The target was ribosomal RNA small subunit methyltransferase E 1 from Borreliella burgdorferi, possibly a single domain of it.

Target sequence: MNLMLITFNEFKTGISLNDTRAEHLVKILKLKDNDKFKFGILGEKNIYHCIYKKDKKLFFKKIFKVGESNKLKKLYVLIGMIRPIVAKRIIKELASIGTYKIIFFNTELTEKSYLNSKIFKNNDCEKHLIAGAMQGKITYLPKIKIIKNLKESLKYIQQENFEIKILLEKNSEKNLIDIEQINNAVIIVGPERGFTEKEKQLIAQYNFSPYSISTNTLRTETATIAASIITASKLINM

Starting 70-residue minibinder: GEEAEAFAEAAGQIIRGFLRDNPQFLQPDPGKSFSDEEKRQMRANARVFLRLAQLFGVPDAAEELRRILS

Predicted complex (target, then binder):
């Protein structure tokens, strides 16, 4: 954990002693009353040195400003819905690199019940996004959207102007690592079983071009995370 | 610059996490049997992370990945 990150409400009311973040400070790092740690409030740019007070809850006191958050990158990642446990991992890692927006949608080959997963209900995504943001020293979270299908997802992102629209596909003539510096990008990644030919044709109609990172089939999370890191490395910060 | 260094640090943490979450790459599981196709996919995933480790300057992870892939 490179940054302690809490919501404004949590800053005002404290966090439970059973909270994973509280246990990390107290039990893993073994910090005491006067020990300072890096701290931020979600949605605020400033980073502080902070101390905690332990009572029935853990409360935080800002000591002094030490810097500002890393910025989000203008990166959208469209993901054909996958097993929820894999989605949790992807959400965390995409948050740590400053992704702007993550969109999950159903495809023909996706298990339809995945979008009804508990992860997308009652802000359950937020804890995974916060964990990633703490790892990436970022006080802002990617926005998560659930869109019912591929066509509606493509219509949604069409409202934005993207310099590059990337379909991740093995054995493509273009290699993703070779793209040049850009201001913004969108990546679309298929589910575990990939896109159908009809789906690929629709994606191409929305001006996505195929790029590869390997000649071999990759696990979906590897493909998504690696492509996002490579692409984000070519983006100018917001 | 400063932003590039911060991004490389975040990417490095992701790469090290991959190694930590996939111990079979560090020490093969002798009780597990993988098909030739599964082994090829595992090596393909590891090669991708090796390229990332080289790109973002994570020499400890790169060394481990080279050893696994040799």
């Amino acid at each position: 954990m490179n940054l302690m990150l809490i919501t404004f409400n949590e800053f005002k009311t404290g966090i439970s002693l059973n909270d994973t973040r509280a246990e990390h400070l107290v039990k893993i790092l073994k910090l005491k009353d006067n020990d300072k740690f890096k701290f931020g409030i979600l949605g605020e740019k400033n980073i502080y040195h902070c101390i905690y007070k332990k009572d029935k809850k853990l409360f935080f006191k800002k000591i002094f400003k030490v810097g500002e958050s890393n910025k989000l990158k203008k990166l959208y990642v469209l993901i054909g819905m996958i097993r929820p446990i894999v989605a949790k991992r992807i959400i965390k890692e995409l948050a740590s690199i400053g992704t702007y927006k993550i969109i999950f949608f159903n495809t023909e080959l996706t298990e339809k019940s995945y979008l009804n997963s508990k992860i997308f209900k009652n802000n359950d995504c937020e804890k995974h996004l916060i964990a990633g943001a703490m790892q990436g020293k970022i006080t802002y979270l990617p926005k998560i959207k659930i869109i019912k299908n591929l066509k509606e997802s493509l219509k949604y992102i069409q409202q934005e102007n993207f310099e590059i629209k990337i379909l991740l596909e093995k054995n493509s003539e273009k290699n993703l690592i070779d793209i040049e510096q850009i201001n913004n990008a969108v990546i679309i990644v298929g589910p575990e079983r990939g896109f159908t030919e009809k789906e690929k044709q629709l994606i191409a109609q929305y001006n996505f071009s195929p790029y590869s990172i390997s000649t071999n089939t990759l696990r979906t999370e590897t493909a998504t995370i690696a492509a996002s890191i490579i692409t984000a490395s070519k983006l100018i910060n917001m | 610059g400063e932003e590039a260094e911060a991004f490389a640090e975040a990417a490095g943490q992701i790469i090290r996490g991959f190694l930590r979450d996939n111990p079979q790459f560090l020490q093969p599981d002798p009780g597990k049997s993988f098909s030739d196709e599964e082994k090829r996919q595992m090596r393909a995933n590891a090669r991708v992370f090796l390229r990332l480790a080289q790109l973002f300057g994570v020499p400890d992870a790169a060394e481990e990945l080279r050893r696994i892939l040799s």

The site centred on a nonpolar helical surface formed by target Ile97, Ala226, Ile229 and Ile230, with Thr222 and the Asn216–Arg219 loop alongside. The binder's first two helices lay against it. All structures and binding outcomes here came from computation, not experiment. Each candidate was made from, and compared with, the parent sequence, meaning the best design so far. Edited positions always belong to the binder.

## Candidate 1

Note: Phe7→Glu, Gln13→Leu, Asn22→Trp and Gln41→Leu together were expected to weaken the complex greatly. In the parent sequence, Phe7 on helix 1 rested against target Lys73, Ile97, Ile229, Ala232 and Ser233. The candidate could not be placed reliably. Burying a carboxylate in that mostly nonpolar patch was a plausible cause, though the other edits may have contributed.

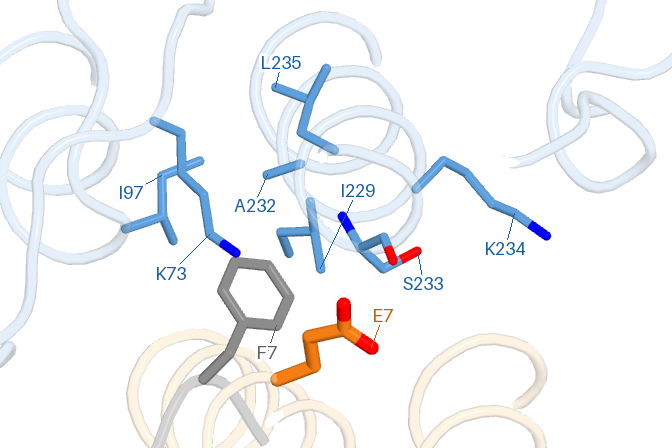
Phe7→Glu near target Ile97, Ile229 and Ala232, with the old side chain gray, the new one orange and target residues blue. Here and below, any dashes link polar atoms that lie close in one sampled model; some don't hold up in repeat predictions, and the text doesn't count them.

## Candidate 2

The variant with Glu9→Tyr, Ala44→Tyr, Asn45→Trp and Phe56→Ile showed a large loss in predicted affinity. Asn45 on helix 2 had hydrogen-bonded to target Thr222 and the Arg219 backbone, whereas tryptophan only pressed against Leu218, Thr222 and Ala226. Tyr9 exchanged a salt bridge with target Lys137 for a hydrogen bond to Asn2. Tyr44 reached the target's Ile213 backbone, and Ile56 left target Ile229 and Ser233 for Met238. The binder shifted, perhaps to accommodate the larger rings.

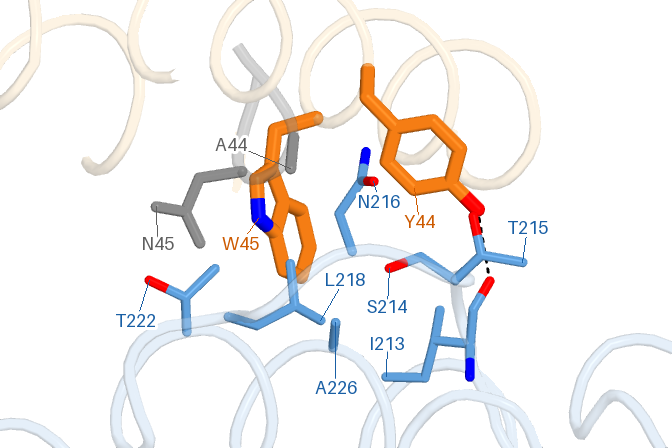
Asn45→Trp and Ala44→Tyr beside target Ile213, Ser214, Leu218 and Thr222.

## Candidate 3

As a result of Phe7→Ile, Asn45→Met and Phe56→Leu, computed affinity fell sharply. No dependable binding arrangement emerged. Methionine could not reproduce asparagine's hydrogen bonds, and both aromatic rings beside target Ile229 and Ser233 were gone. Either change might have mattered.

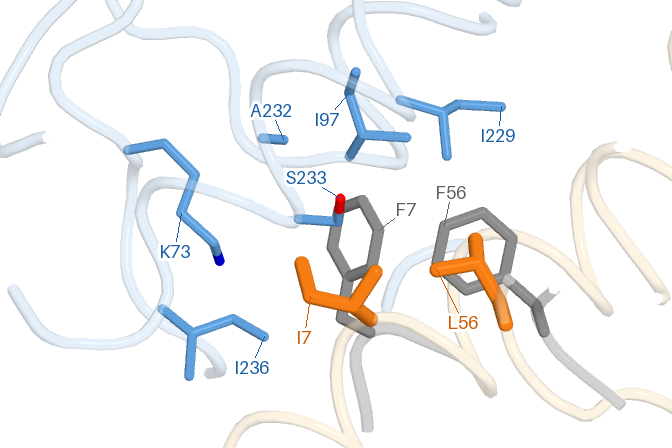
Phe7→Ile and Phe56→Leu near target Ile97, Ile229 and Ser233.

## Candidate 4

Carrying Phe25→His, the binder was predicted to bind better than the parent sequence. Phe25, in a loop, had made no lasting target contact. Histidine lay against target Arg219 and hydrogen-bonded to it, although binder Asn45 lost its bond to target Thr222 in this model. A ring with polar nitrogens apparently suited this charged edge of the site. The edit was carried forward.

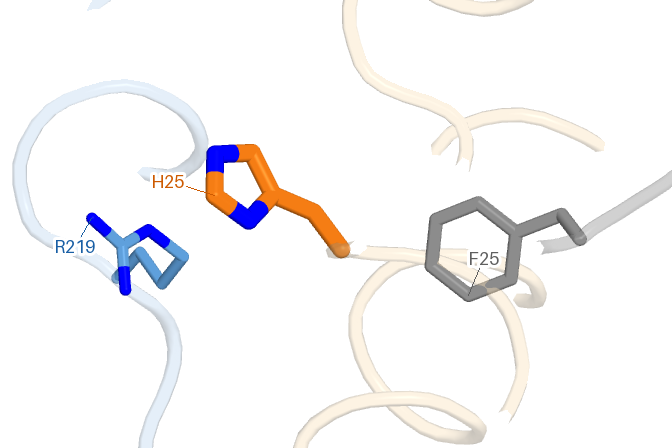
Phe25→His beside target Arg219, with the old binder overlaid on the new pose.

## Candidate 5

Upon Phe7→Leu, Gln13→Ala and Gln41→Ile, the complex was predicted to form more readily. Leu7 kept target Ile97, Ala232 and Ser233, and traded Lys73 and Ile229 for Ile236. Ala13 still touched target Gln135 but lost a hydrogen bond to Asn2. On helix 2, Ile41 added target Thr217 to the existing Leu218 contact. A better nonpolar fit may have outweighed the lost polar contacts, but no edit was isolated. All three entered the parent sequence.

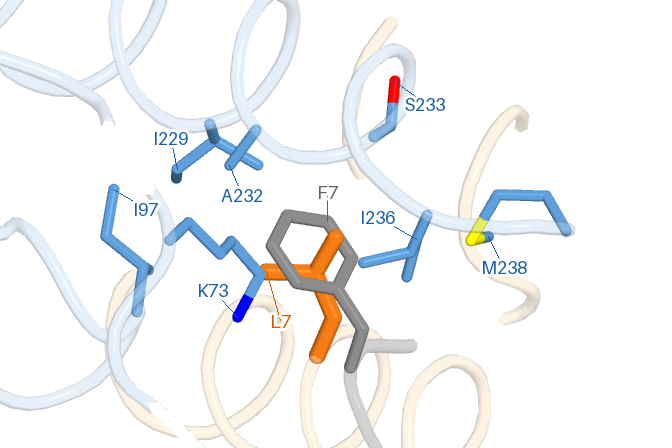
Phe7→Leu among target Ile97, Ala232, Ser233 and Ile236.

## Candidate 6

Note: Gly1→Ser, Glu2→Ser, Ala11→Val and Phe34→Tyr were expected to strengthen the complex slightly. At the previously loosely engaged N-terminus, Ser1 hydrogen-bonded to the target's Asn237 backbone and Ser2 to target Asn70. Val11 on helix 1 settled against target Ile229, which alanine had only grazed. Loop position 34 stayed out of steady contact. The small gain could have come from the serines, the valine or both. All four edits were kept.

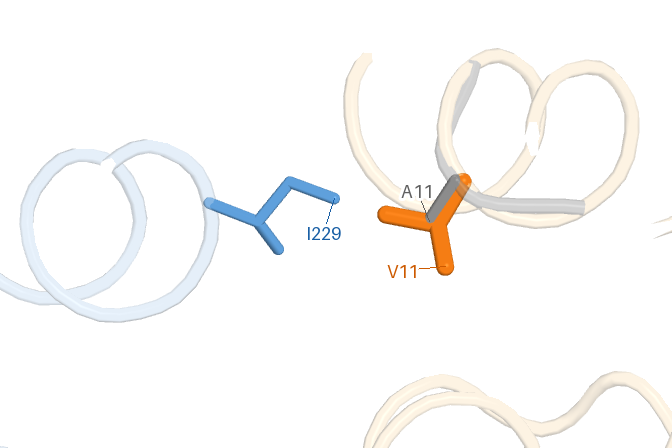
Ala11→Val beside target Ile229.

## Candidate 7

The variant with Ala6→Thr, Val11→Leu and Ala44→Arg showed a loss in modelled affinity. Thr6 gained a hydrogen bond to target Asn70, while Leu11 and Arg44 kept their predecessors' target partners, Ile229 and Asn216. Elsewhere, binder Ser1, Ala4 and Leu7 lost target Asn237, Met238 and Ile97, respectively. Extra bulk may have disturbed the seating of helix 1. The edits were dropped.

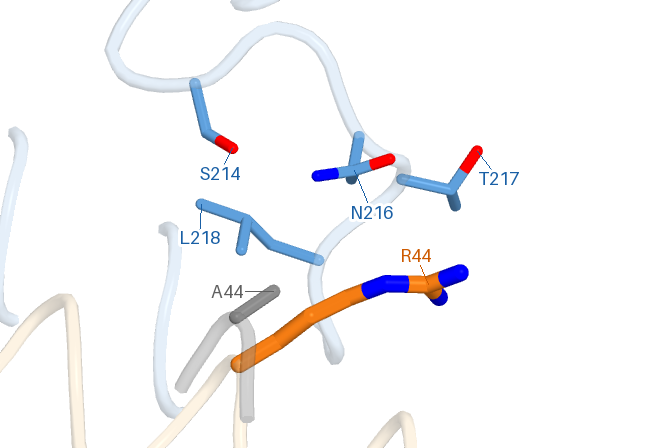
Ala44→Arg near target Ser214, Asn216, Thr217 and Leu218.

## Candidate 8

As a result of Val11→Ala, Lys32→Leu and Ile41→Thr, predicted affinity was essentially neither gained nor lost. Ala11 scarcely reached target Ile229, but binder Ile14 picked up that contact. Thr41 stayed against target Leu218 and replaced packing on Thr217 with a hydrogen bond to its backbone. Loop position 32 made no steady contact either way. These exchanges may have balanced, and the parent sequence stood.

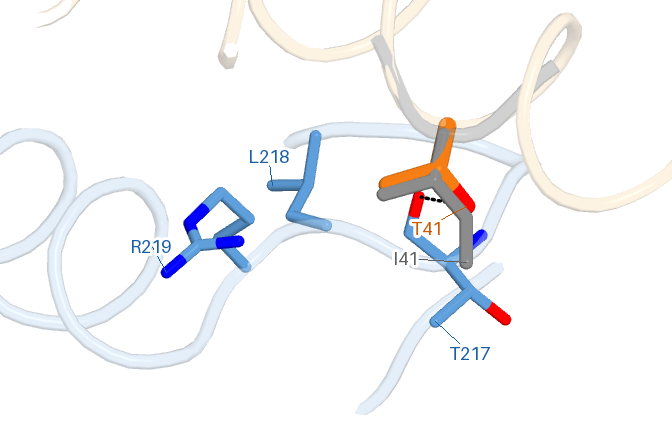
Ile41→Thr beside target Thr217, Leu218 and Arg219.

## Candidate 9

Carrying Ser1→Gly, Ala10→Arg and Asn45→Gln, the binder was predicted to bind worse than the parent sequence. Gly1 lost the bond to target Asn237. Where Ala10 had simply touched target Ser96, arginine formed a salt bridge with Glu93 and hydrogen bonds to Ser96 and Gln135. Gln45 preserved asparagine's hydrogen bonds. The contacts did not readily explain the decline, and nothing was kept.

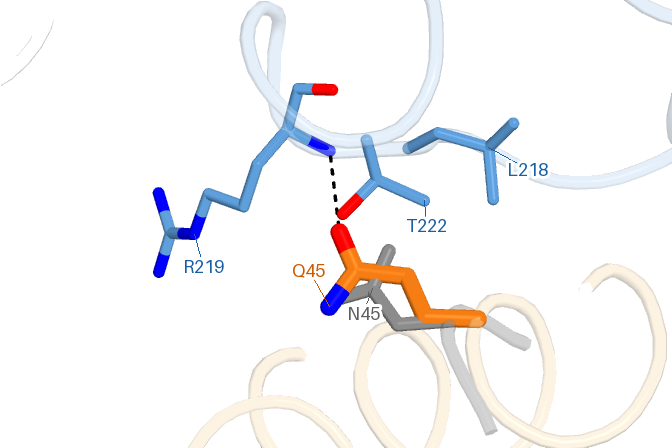
Asn45→Gln beside target Leu218, Arg219 and Thr222.

## Candidate 10

Upon Ala13→Gln, Asn22→Asp and Glu64→Arg, the modelled complex formed about as readily. Position 13 met target Gln135 with either side chain, and position 64 on helix 3 remained off the interface. Loop residue Asp22 gave up a hydrogen bond to target Arg89 and sat near the like-charged Glu221, with no evident net cost. The parent sequence was retained.

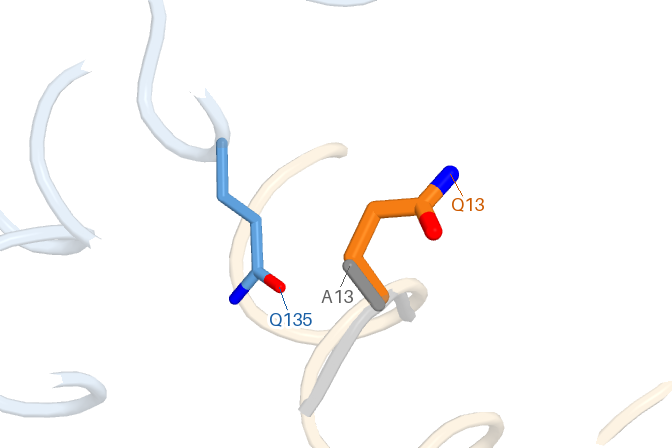
Ala13→Gln beside target Gln135.

## Candidate 11

Note: Gly17→Ala, Asp21→Ala and Asn45→Leu were expected to weaken the complex severely. The resulting pose was too uncertain to interpret. Neither helix 1 position had held a steady target contact, so suspicion fell on the missing hydrogen-bonding group at position 45, though indirect effects of the alanines could not be excluded. The edits were set aside.

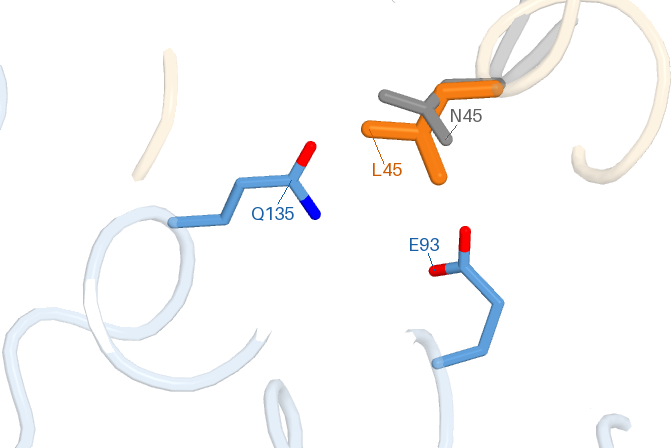
Asn45→Leu with target Glu93 and Gln135, the old binder overlaid on the new pose.

## Candidate 12

The variant with Val11→Ala, Asn22→Asp and Asn45→Asp showed little change in computed affinity. Ala11 and Asp22 largely let go of target Ile229 and Arg89, respectively. Asp45 kept the hydrogen bonds to target Thr222 and the Arg219 backbone, and added a salt bridge with that arginine. The parent sequence stayed.

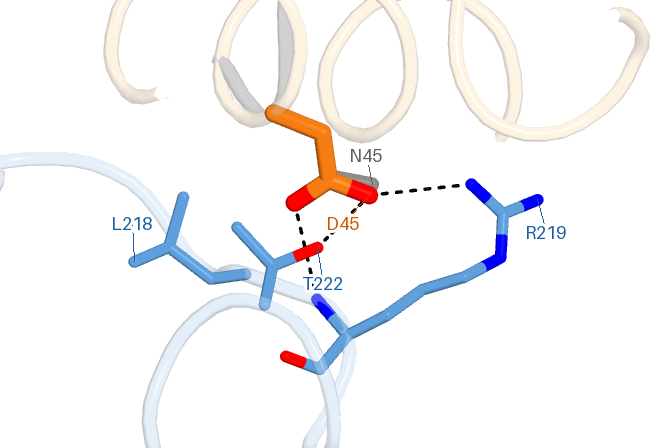
Asn45→Asp beside target Leu218, Arg219 and Thr222.

## Candidate 13

As a result of Asn45→Asp alone, predicted affinity stayed about level. Aspartate again kept asparagine's hydrogen bonds and paired with target Arg219, while binder His25 lost contact with target Glu221. That loss, or the cost of stripping water from a carboxylate, may have offset the salt bridge. The edit was not adopted.

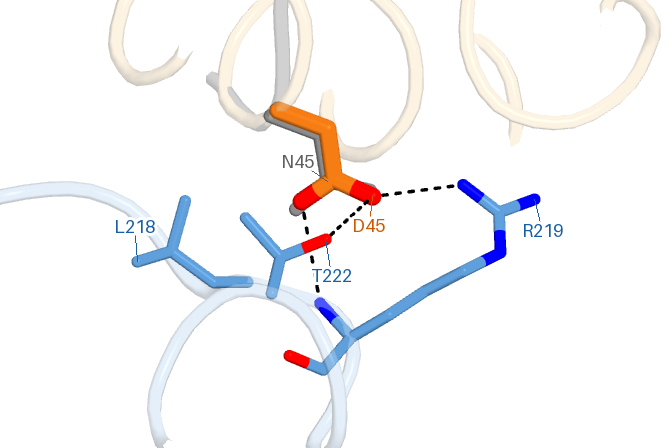
Asn45→Asp with target Arg219, Leu218 and Thr222.

## Candidate 14

Carrying Ala4→Trp, His25→Gln, Asn45→Leu and Val48→Ile, the binder was predicted to bind worse than the parent sequence. Trp4 added target Ser233 to its Met238 contact, and Ile48 swapped target Thr222 for Ile213. Gln25 only brushed target Arg219 and Glu221, which histidine had engaged, and Leu45 touched target Thr222 without hydrogen bonding. The new packing seemingly could not replace the polar contacts, and the edits were discarded.

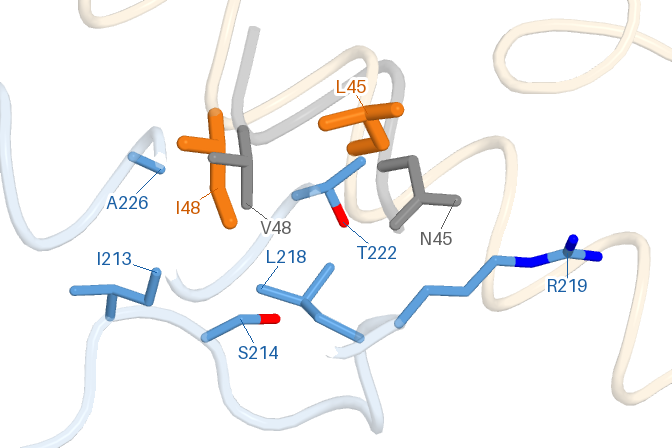
Val48→Ile and Asn45→Leu near target Ile213, Leu218, Arg219 and Thr222.

## What the predictions favored

Candidate 6 ranked best overall, with a confidently modelled interface and far better predicted binding than the start.

Its sequence: SSEAEALAEAVGAIIRGFLRDNPQHLQPDPGKSYSDEEKRIMRANARVFLRLAQLFGVPDAAEELRRILS

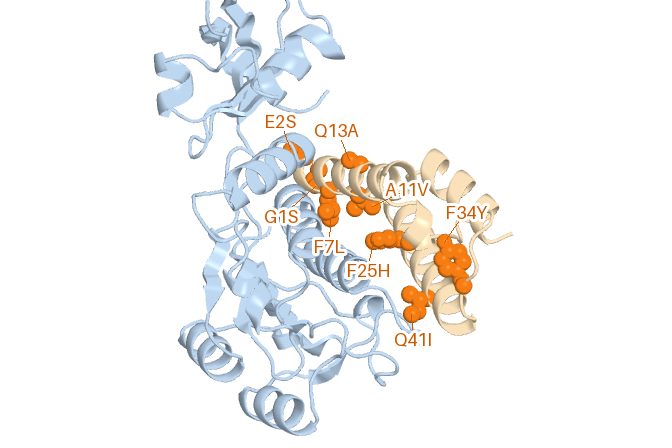
The final complex, target pale blue and binder pale orange, with side chains that differ from the start as orange spheres.

The predictions favored a nonpolar binder face over the target's helices: Leu7 against target Ile97 and Ile236, Ile14 and Phe18 against target Ile225, and Leu52 and Phe56 around target Ile229. Binder Ile41 and Val48 covered target Leu218. Support for these came from contacts and grouped edits, not isolated changes.

Near target Arg219, Glu221 and Thr222, they favored polar binder residues: histidine at 25, the only gain traced to a single edit, and a short hydrogen-bonding side chain at 45, either asparagine or aspartate. Serines at 1 and 2 may have helped slightly, while alanine at 11, glutamine at 13, aspartate at 22 and threonine at 41 appeared tolerated.

The predictions argued against a charge at binder position 7 and against longer or nonpolar side chains at 45, although those always came with other edits. Extra salt bridges did not by themselves ensure better predicted binding.